# Design review: an antibody Fv against a DUF1805 protein

The target is a DUF1805 domain-containing protein from Archaea.

Target sequence: MDEISFEGKKYIALKQDIGNLPLIVVKAKKGYIACSYIDKETAERVGDIAAFVSGVKCLDDMKKAKIRVATTWAEDLGIREGMSVKKALELMDIE

Starting Fv, numbered sequentially along each chain: VH: QVELVQSGAEVKKPGESLKISCKGSGYNIKNYLFGWVRQAPGKGLEWMGIIRLSINATRYSPSFQGQVTISADKSISTAYLQWSSLKASDTAMYYCATLEFPMQAFDYWGQGTLVTVSS VL: DIALTQPASVSGSPGQSITISCTGTSSDVGVKLIISWYQQHPGKAPKLMIYDDSKRASGVSNRFSGSKSGNTASLTISGLQAEDEADYYCSSYISKTHSVVFGGGTKLTVL

Predicted structure:
């Protein structure tokens, strides 16, 4: 398991080469942000608190990525399309 | 298996407060939605609201918004339904039930808590 | 706004098949209702019978089947037995709004 840091705050991350792009997931306390290999509709069905990005090729790409779409439970935390990954992770970490 | 155990029957007077409970046990119970369902004597099932214990998020039916408070203590896997001032029309059976997300249906039900409000 | 409409009562004789309908009304374009069915005997908690429109819950007899066509879901009970006499409710969990709706219930009488 890797880590990614946003201005000193650390999150558990996964990066695994699986096809033409890597599988990338960043885990927060209440949910996760992932590449679009993870299907949003499936995450929605299973009740995940999740948001998704496109076009990321490495963990550092997550630092400048924007939320493409979020599950309705993630939207309950205030996560919206166009939001930075940093901000979305902060919302997923509020107690 | 999931099991839901509700607090015992209550006999109350109008204007009194009340808090009833639903304790869940079983594998992965904290990831379930807990729902409260009212059934007045001789009437149908009415959904009152739900709570997701893991994030303490609630949703109320419009008919019950502002009428009751749904809360939880996730450390003991317990959901609560609370009235600040009971009315005679609150006389009903109150069920808790759990929804597992893949099923999107209430697969486990508590035994019910009968609340009687009369002067 | 989503409402589920059921007939107030249905009846049948032992051995017959009966169908209970559940018609959804929704003003929201693109909202697809996924229907579950509950059985309730007098004085008892509801029991889940059918979920995801047509899947039987664990331990439910194959005499119970669910289907849906358009906005109308159906619960069919074949080989009707005395113990099937109960109230039946359709319901839907709406994931977009994290809300639940119940139909008004149908009282099944076995004559």

Nothing here is measured; every structure and every outcome is a prediction.

## Trial 1: VH p.Arg52Leu

Introduced into the starting binder, VH p.Arg52Leu is a neutral change for predicted binding. In CDR-H2, VH Arg52 hydrogen-bonds to the backbone of target Gly47 and lies against target Ile49 and Trp73. Leucine keeps only the tryptophan contact. Elsewhere, VH Phe101 leaves target Trp73 and CDR-L3 releases target Thr72, while VH Ala57 meets target Asp76. The contacts do not explain why these losses cost so little. The starting design remains the incumbent, the best design so far.

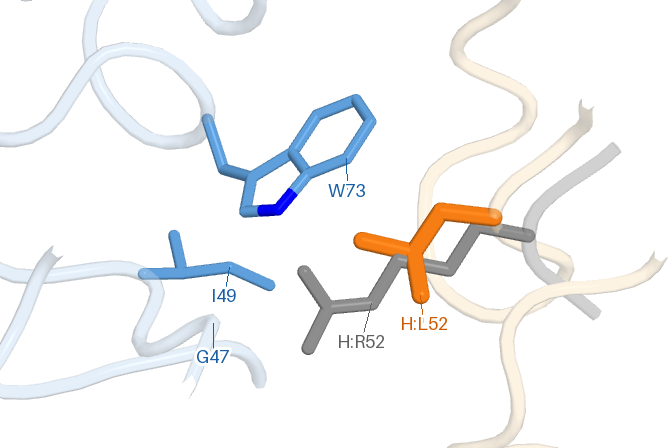
VH p.Arg52Leu with target Gly47, Ile49 and Trp73, showing the old side chain in gray, the new one in orange and the target's residues in blue. In every panel, a dashed line is a polar contact in that particular model; the discussion ignores those that don't recur across predictions.

## Trial 2: VH p.Arg52Lys

Under VH p.Arg52Lys, predicted affinity for the target goes down. Lysine preserves the positive charge and all three of arginine's contacts, but its surroundings shift. VH Phe101 leaves target Trp73, VL Ser95 loses its backbone hydrogen bond to target Thr72, and VL His98 bonds to target Trp73 instead of Asp76. Since leucine is tolerated with fewer contacts, the cause is unclear. The edit is dropped.

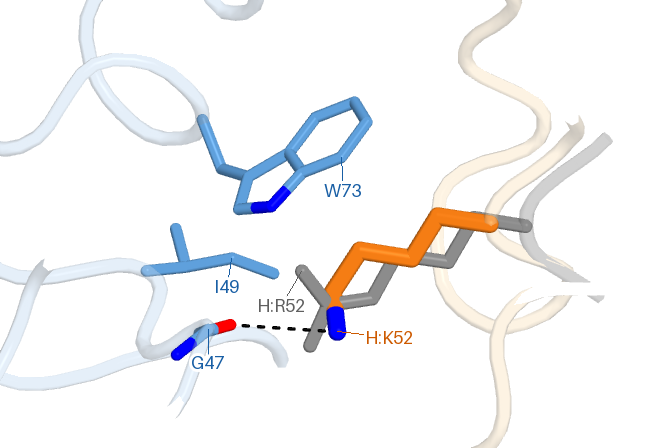
VH p.Arg52Lys with target Gly47, Ile49 and Trp73.

## Trial 3: VH p.Phe101Pro and VL p.His98Lys

Consider VH p.Phe101Pro and VL p.His98Lys, which together improve predicted binding. In CDR-H3, VH Phe101 covers target Val46, Gly47 and Trp73, whereas proline only grazes target Arg45 through Gly47. In CDR-L3, VL Lys98 rests on target Thr72 and Trp73 as histidine does, but hydrogen-bonds to Thr72 instead of Asp76.

VH Ser54 gains a backbone hydrogen bond to target Lys30 and VH Ala57 meets target Asp76, while the losses include the salt bridge from VL Asp52 to target Arg45. The Fv may be settling into a better position, though neither edit can be credited alone. Both enter the incumbent.

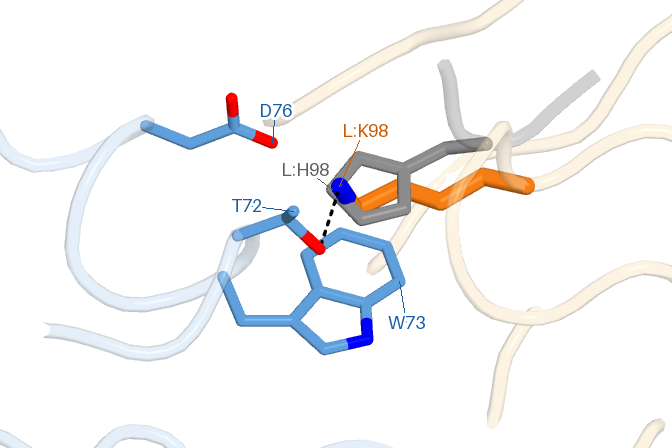
VL p.His98Lys with target Thr72, Trp73 and Asp76.

## Trial 4: VH p.Arg52Leu and VH p.Ile55Phe

Introduced together, VH p.Arg52Leu and VH p.Ile55Phe are a large setback for predicted binding. In the incumbent, these CDR-H2 residues both lie against target Ile49 and Trp73, and VH Ile55 also reaches target Leu77. The variant cannot be placed reliably, so its contacts are unknown. A rigid ring may crowd this hydrophobic patch, or leucine may be less acceptable here than in the starting design. Neither edit is kept.

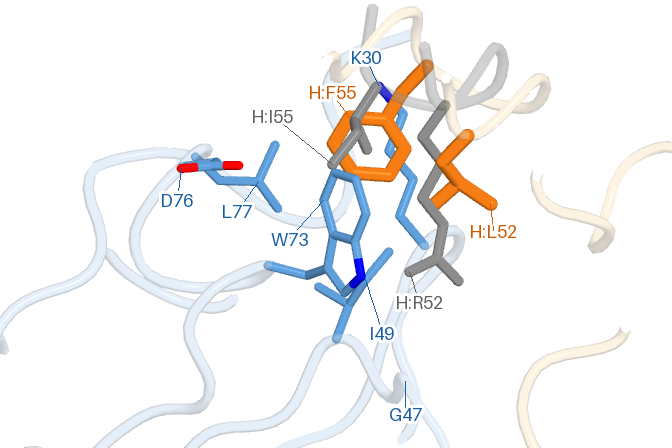
VH p.Ile55Phe and VH p.Arg52Leu with target Lys30, Gly47, Ile49, Trp73, Asp76 and Leu77.

## Trial 5: VL p.Ile94Leu

Under VL p.Ile94Leu, computed affinity holds steady. Although the position is in CDR-L3, neither side chain makes a lasting contact with the target, so exchanging these similar hydrophobic residues probably leaves the interface undisturbed. The incumbent keeps isoleucine.

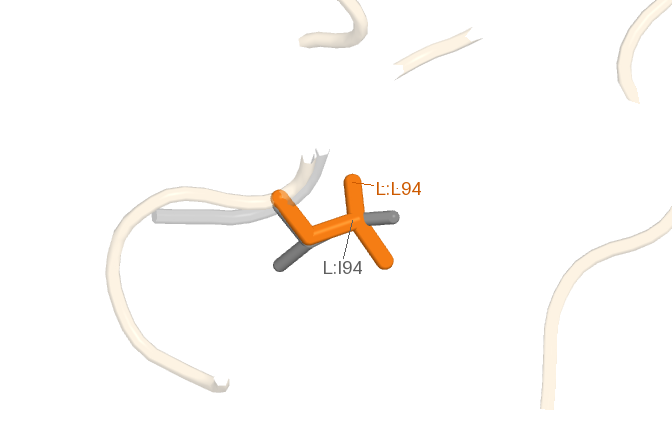
VL p.Ile94Leu, with no target residue close enough to be drawn.

## Trial 6: VH p.Arg52Ile and VL p.Lys98Phe

Consider VH p.Arg52Ile and VL p.Lys98Phe, which together sharply worsen predicted binding. VH Arg52 and VL Lys98 both lean on target Trp73 while hydrogen-bonding to target Gly47 and Thr72, respectively. Neither replacement side chain can form such a bond, and no dependable binding arrangement emerges. Losing two polar anchors is a plausible cause, but their shares cannot be separated. The incumbent stands.

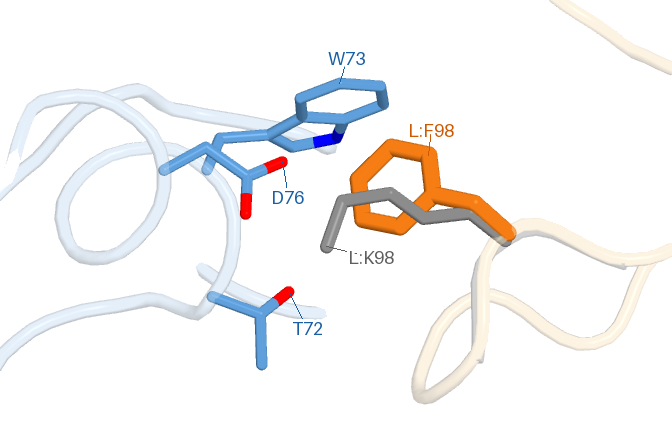
VL p.Lys98Phe, laid onto the earlier design's pose, with target Thr72, Trp73 and Asp76.

## Trial 7: VH p.Pro101Ile

Introduced into the incumbent, VH p.Pro101Ile is neutral for modelled binding. Isoleucine sits against target Gly47, which proline only brushes. VH Gln104 gains a hydrogen bond to the backbone of target Arg45, while VH Ser54 loses its bond to target Lys30. The gains and the loss may roughly cancel, and proline stays.

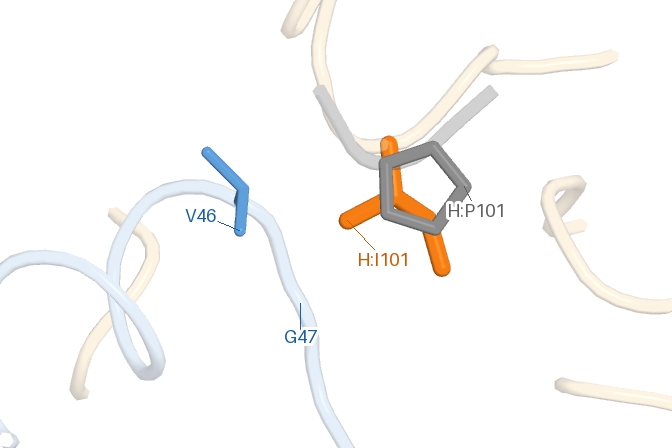
VH p.Pro101Ile with target Val46 and Gly47.

## Trial 8: VH p.Ser54Thr

Under VH p.Ser54Thr, expected affinity stays about level. The hydrogen bond from this CDR-H2 position to target Lys30 uses the backbone, which probably explains why it survives an added methyl group. Framework residue VH Lys74 loses its salt bridge with target Glu95 at no evident cost. The incumbent retains serine.

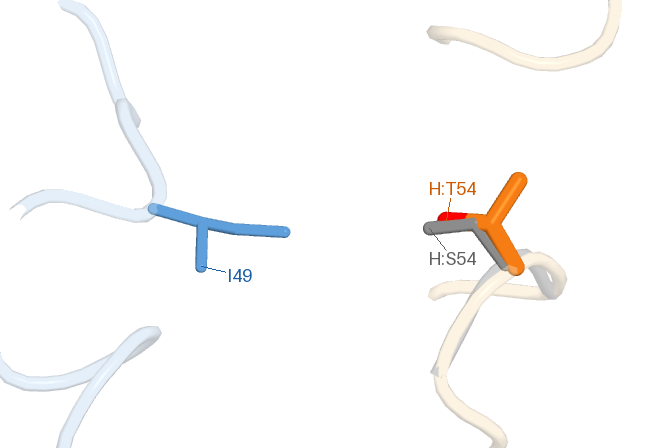
VH p.Ser54Thr with target Ile49.

## Trial 9: VH p.Pro102Val

Consider VH p.Pro102Val, which weakens predicted binding. Valine contacts target Val46 just as proline does, and VH Gln104 even adds a hydrogen bond to the backbone of target Arg45. The contacts therefore do not account for the decline. One possibility is that proline's ring, which restricts the backbone, holds CDR-H3 in a useful shape. The edit is dropped.

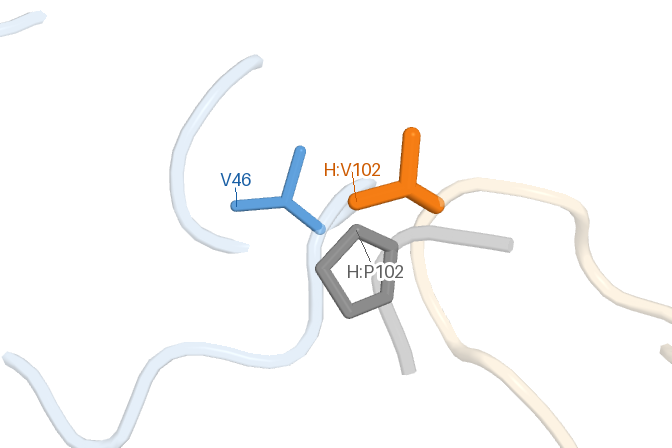
VH p.Pro102Val with target Val46.

## Trial 10: VH p.Arg52Gln

Introduced alone, VH p.Arg52Gln is a major setback for predicted binding. Arginine ties the backbone of target Gly47 to the patch formed by target Ile49 and Trp73; with the shorter, uncharged glutamine, the Fv has no trustworthy placement. The incumbent appears to depend on arginine's particular fit. Given the neutral leucine result in trial 1, that dependence may vary with the rest of the binder. Arginine stays.

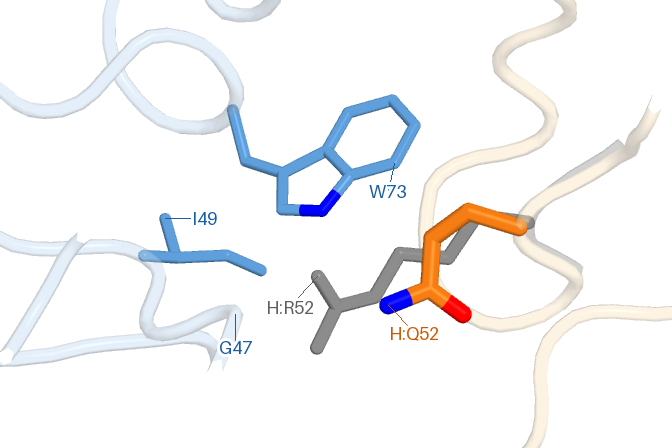
VH p.Arg52Gln with target Gly47, Ile49 and Trp73.

## Trial 11: VH p.Leu33Thr

Under VH p.Leu33Thr, modelled affinity falls. In CDR-H1, leucine presses against target Trp73, which the smaller, more polar threonine scarcely reaches. VH Pro102 also leaves target Val46. New contacts from VH Ile50 to target Trp73 and from VH Gln104 to target Arg45 do not compensate, suggesting that leucine's hydrophobic reach matters. The incumbent is unchanged.

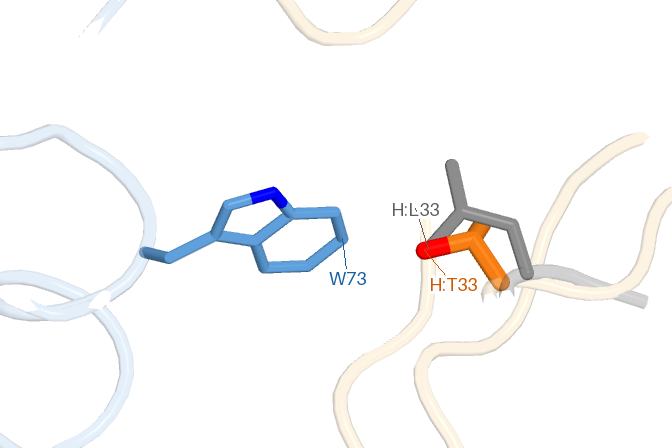
VH p.Leu33Thr with target Trp73.

## Trial 12: VH p.Arg59Asn

Consider VH p.Arg59Asn, which leaves predicted binding much as it is. This CDR-H2 arginine forms a salt bridge with target Asp76, while asparagine finds no consistent partner. The bridge from VH Lys74 to target Glu95 also goes, but VH Ile50 now meets target Trp73 and VL Ser95 meets target Arg45. The new packing may offset the lost charge pairs. The edit is not carried forward.

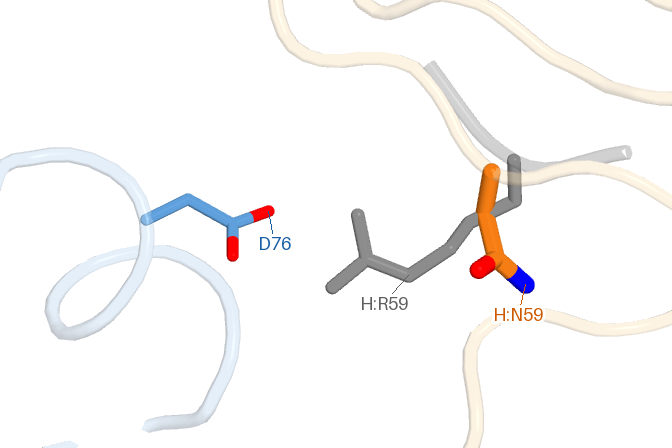
VH p.Arg59Asn with target Asp76.

## Trial 13: VH p.Pro102Thr

Introduced into CDR-H3, VH p.Pro102Thr is a setback for computed binding. Proline's contact with target Val46 dwindles to a light touch. Weaker packing cannot be the whole explanation at this position, because valine keeps the contact and also does worse. Both results fit a preference for proline's constrained backbone over a beta-branched residue. Proline remains.

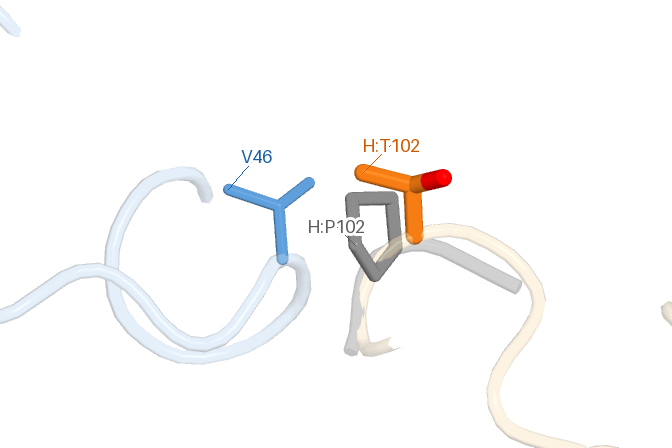
VH p.Pro102Thr with target Val46.

## Trial 14: VH p.Arg52Tyr and VH p.Pro101Phe

Under VH p.Arg52Tyr and VH p.Pro101Phe, predicted affinity drops steeply. Tyrosine reproduces arginine's contacts with target Gly47, Ile49 and Trp73, and phenylalanine again covers target Val46, Gly47 and Trp73. VH Gln104 and VL Lys98 gain hydrogen bonds to the target's backbone, while VH Ser54 releases target Lys30 and VH Pro102 leaves target Val46.

These exchanges hardly explain so large a fall. Two rings may compete for the same space, but neither edit is tested alone on this incumbent. Both are dropped.

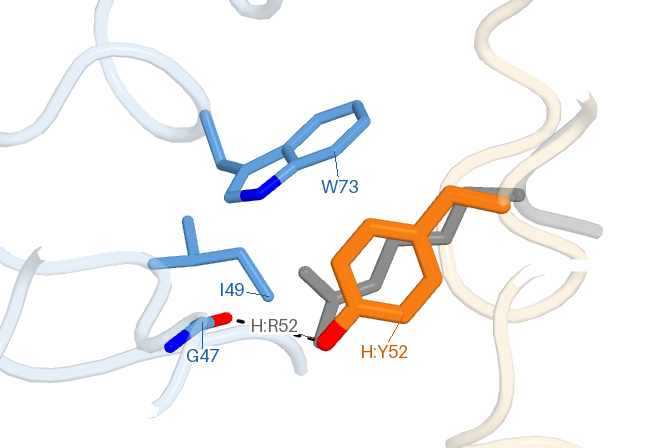
VH p.Arg52Tyr with target Gly47, Ile49 and Trp73.

## Trial 15: VH p.Arg52Gln and VH p.Ser54Gln

Consider VH p.Arg52Gln and VH p.Ser54Gln, which together worsen modelled binding. VH Gln52 holds target Trp73 but loses Gly47 and Ile49. VH Gln54 skims target Lys30 and Ile49 without serine's backbone hydrogen bond. VH Ile55, VH Pro102 and VL Lys98 each lose a packing contact too, suggesting a general loosening. The decline is milder than in trial 10, so VH Gln54 may partly compensate, though it is unclear how. Neither edit is kept.

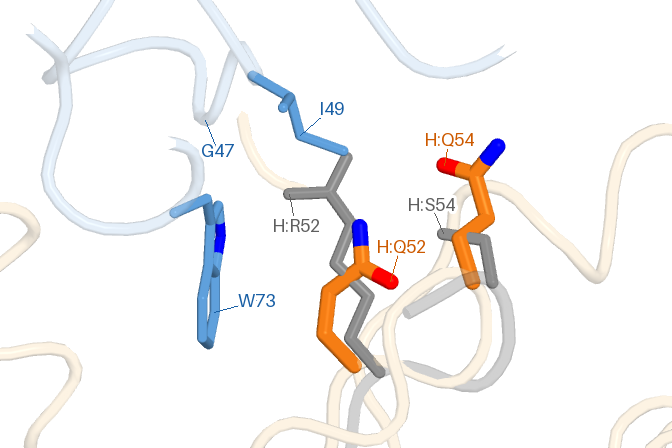
VH p.Arg52Gln and VH p.Ser54Gln with target Gly47, Ile49 and Trp73.

## Trial 16: VH p.Arg59Lys

Introduced into the incumbent, VH p.Arg59Lys is an improvement for predicted binding. Lysine gives up arginine's salt bridge with target Asp76 and makes no stable target contact, while VH Ile50 gains target Trp73 and VL Ser95 gains target Arg45. Asparagine brings the same two gains without a net benefit. The difference may be that lysine keeps a positive charge near an acidic residue, or that the bridge from VH Lys74 to target Glu95 survives. This variant becomes the incumbent.

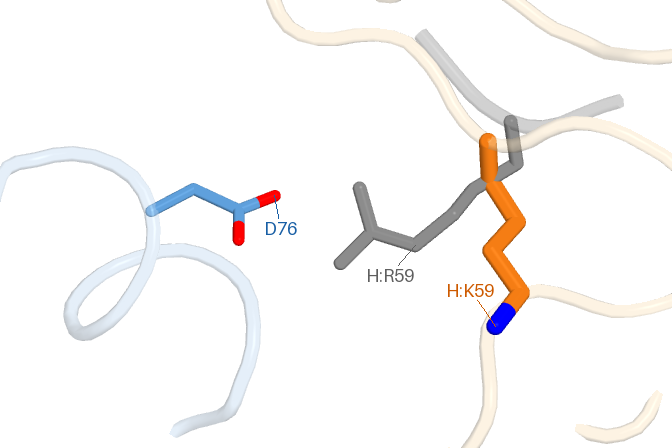
VH p.Arg59Lys with target Asp76.

## Trial 17: VL p.Ser95Tyr

Under VL p.Ser95Tyr, predicted affinity goes up. Serine at this CDR-L3 position contacts only target Arg45. Tyrosine lies along target Glu44 and Arg45 and hydrogen-bonds to target Glu41. It seems well suited to this charged helical surface, offering a ring for the long side chains to rest against and a hydroxyl for a carboxylate. VH Ile55 also regains target Lys30, and VH Gln104 bonds to the backbone of target Arg45. The edit joins the incumbent.

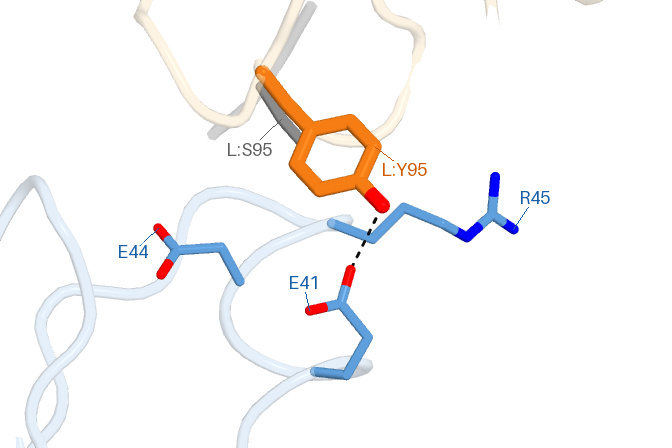
VL p.Ser95Tyr with target Glu41, Glu44 and Arg45.

## Trial 18: VL p.Tyr95Trp

Consider VL p.Tyr95Trp, which is expected to weaken binding. Tryptophan still rests on target Glu44 and Arg45, but the hydrogen bond to target Glu41 disappears. With no other contact changing, the likely lesson is that tyrosine's hydroxyl contributes something a larger ring cannot replace. Tyrosine stays.

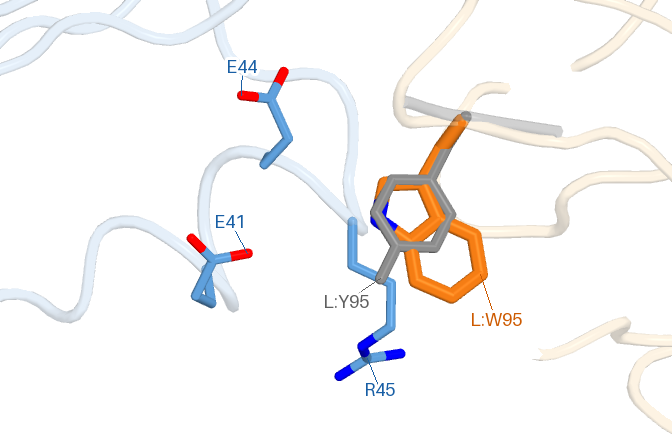
VL p.Tyr95Trp with target Glu41, Glu44 and Arg45.

## The final design

The best design is the incumbent from trial 17, carrying VH p.Arg59Lys, VH p.Phe101Pro, VL p.Ser95Tyr and VL p.His98Lys. Its predicted binding is far better than that of the starting Fv, and its interface is modelled with confidence.

Final Fv: VH: QVELVQSGAEVKKPGESLKISCKGSGYNIKNYLFGWVRQAPGKGLEWMGIIRLSINATKYSPSFQGQVTISADKSISTAYLQWSSLKASDTAMYYCATLEPPMQAFDYWGQGTLVTVSS VL: DIALTQPASVSGSPGQSITISCTGTSSDVGVKLIISWYQQHPGKAPKLMIYDDSKRASGVSNRFSGSKSGNTASLTISGLQAEDEADYYCSSYIYKTKSVVFGGGTKLTVL

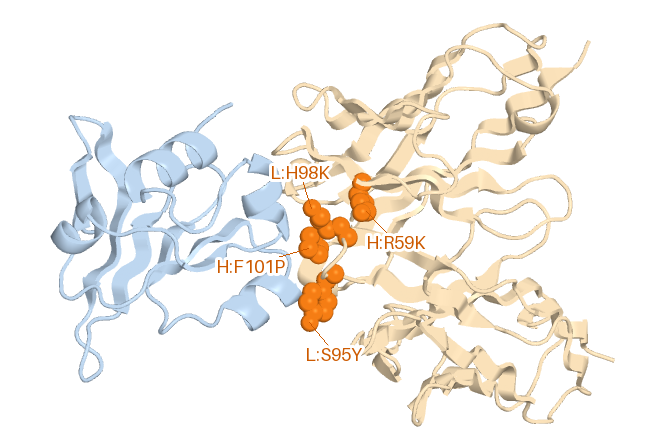
The whole final complex, with the target in pale blue, the binder in pale orange and the side chains that differ from the start as orange spheres.

## What this target wants from a binder

The predictions favor a binder that surrounds target Trp73 with aliphatic groups, here from VH Leu33, Ile50, Ile55 and Ala57. They also favor two long, positive side chains that touch this ring while making polar contacts. VH Arg52 bonds to the backbone of target Gly47, and VL Lys98 bonds to target Thr72 and, in the final design, pairs with target Asp76.

Along target Glu41 to Val46, the preferred residues are tyrosine at VL 95, apparently for both ring and hydroxyl, and proline at VH 102. Lysine is favored at VH 59 despite lacking a steady contact. There is some latitude elsewhere: proline or isoleucine at VH 101, serine or threonine at VH 54, and isoleucine or leucine at VL 94.

The predictions argue against threonine at VH 33, valine or threonine at VH 102, and tryptophan at VL 95. Added aromatic rings around target Trp73 fare badly, though they appear only in paired edits that also remove VH Arg52. Replacing that arginine is the clearest risk: apart from leucine in the starting design, every variant without it is predicted to bind less well.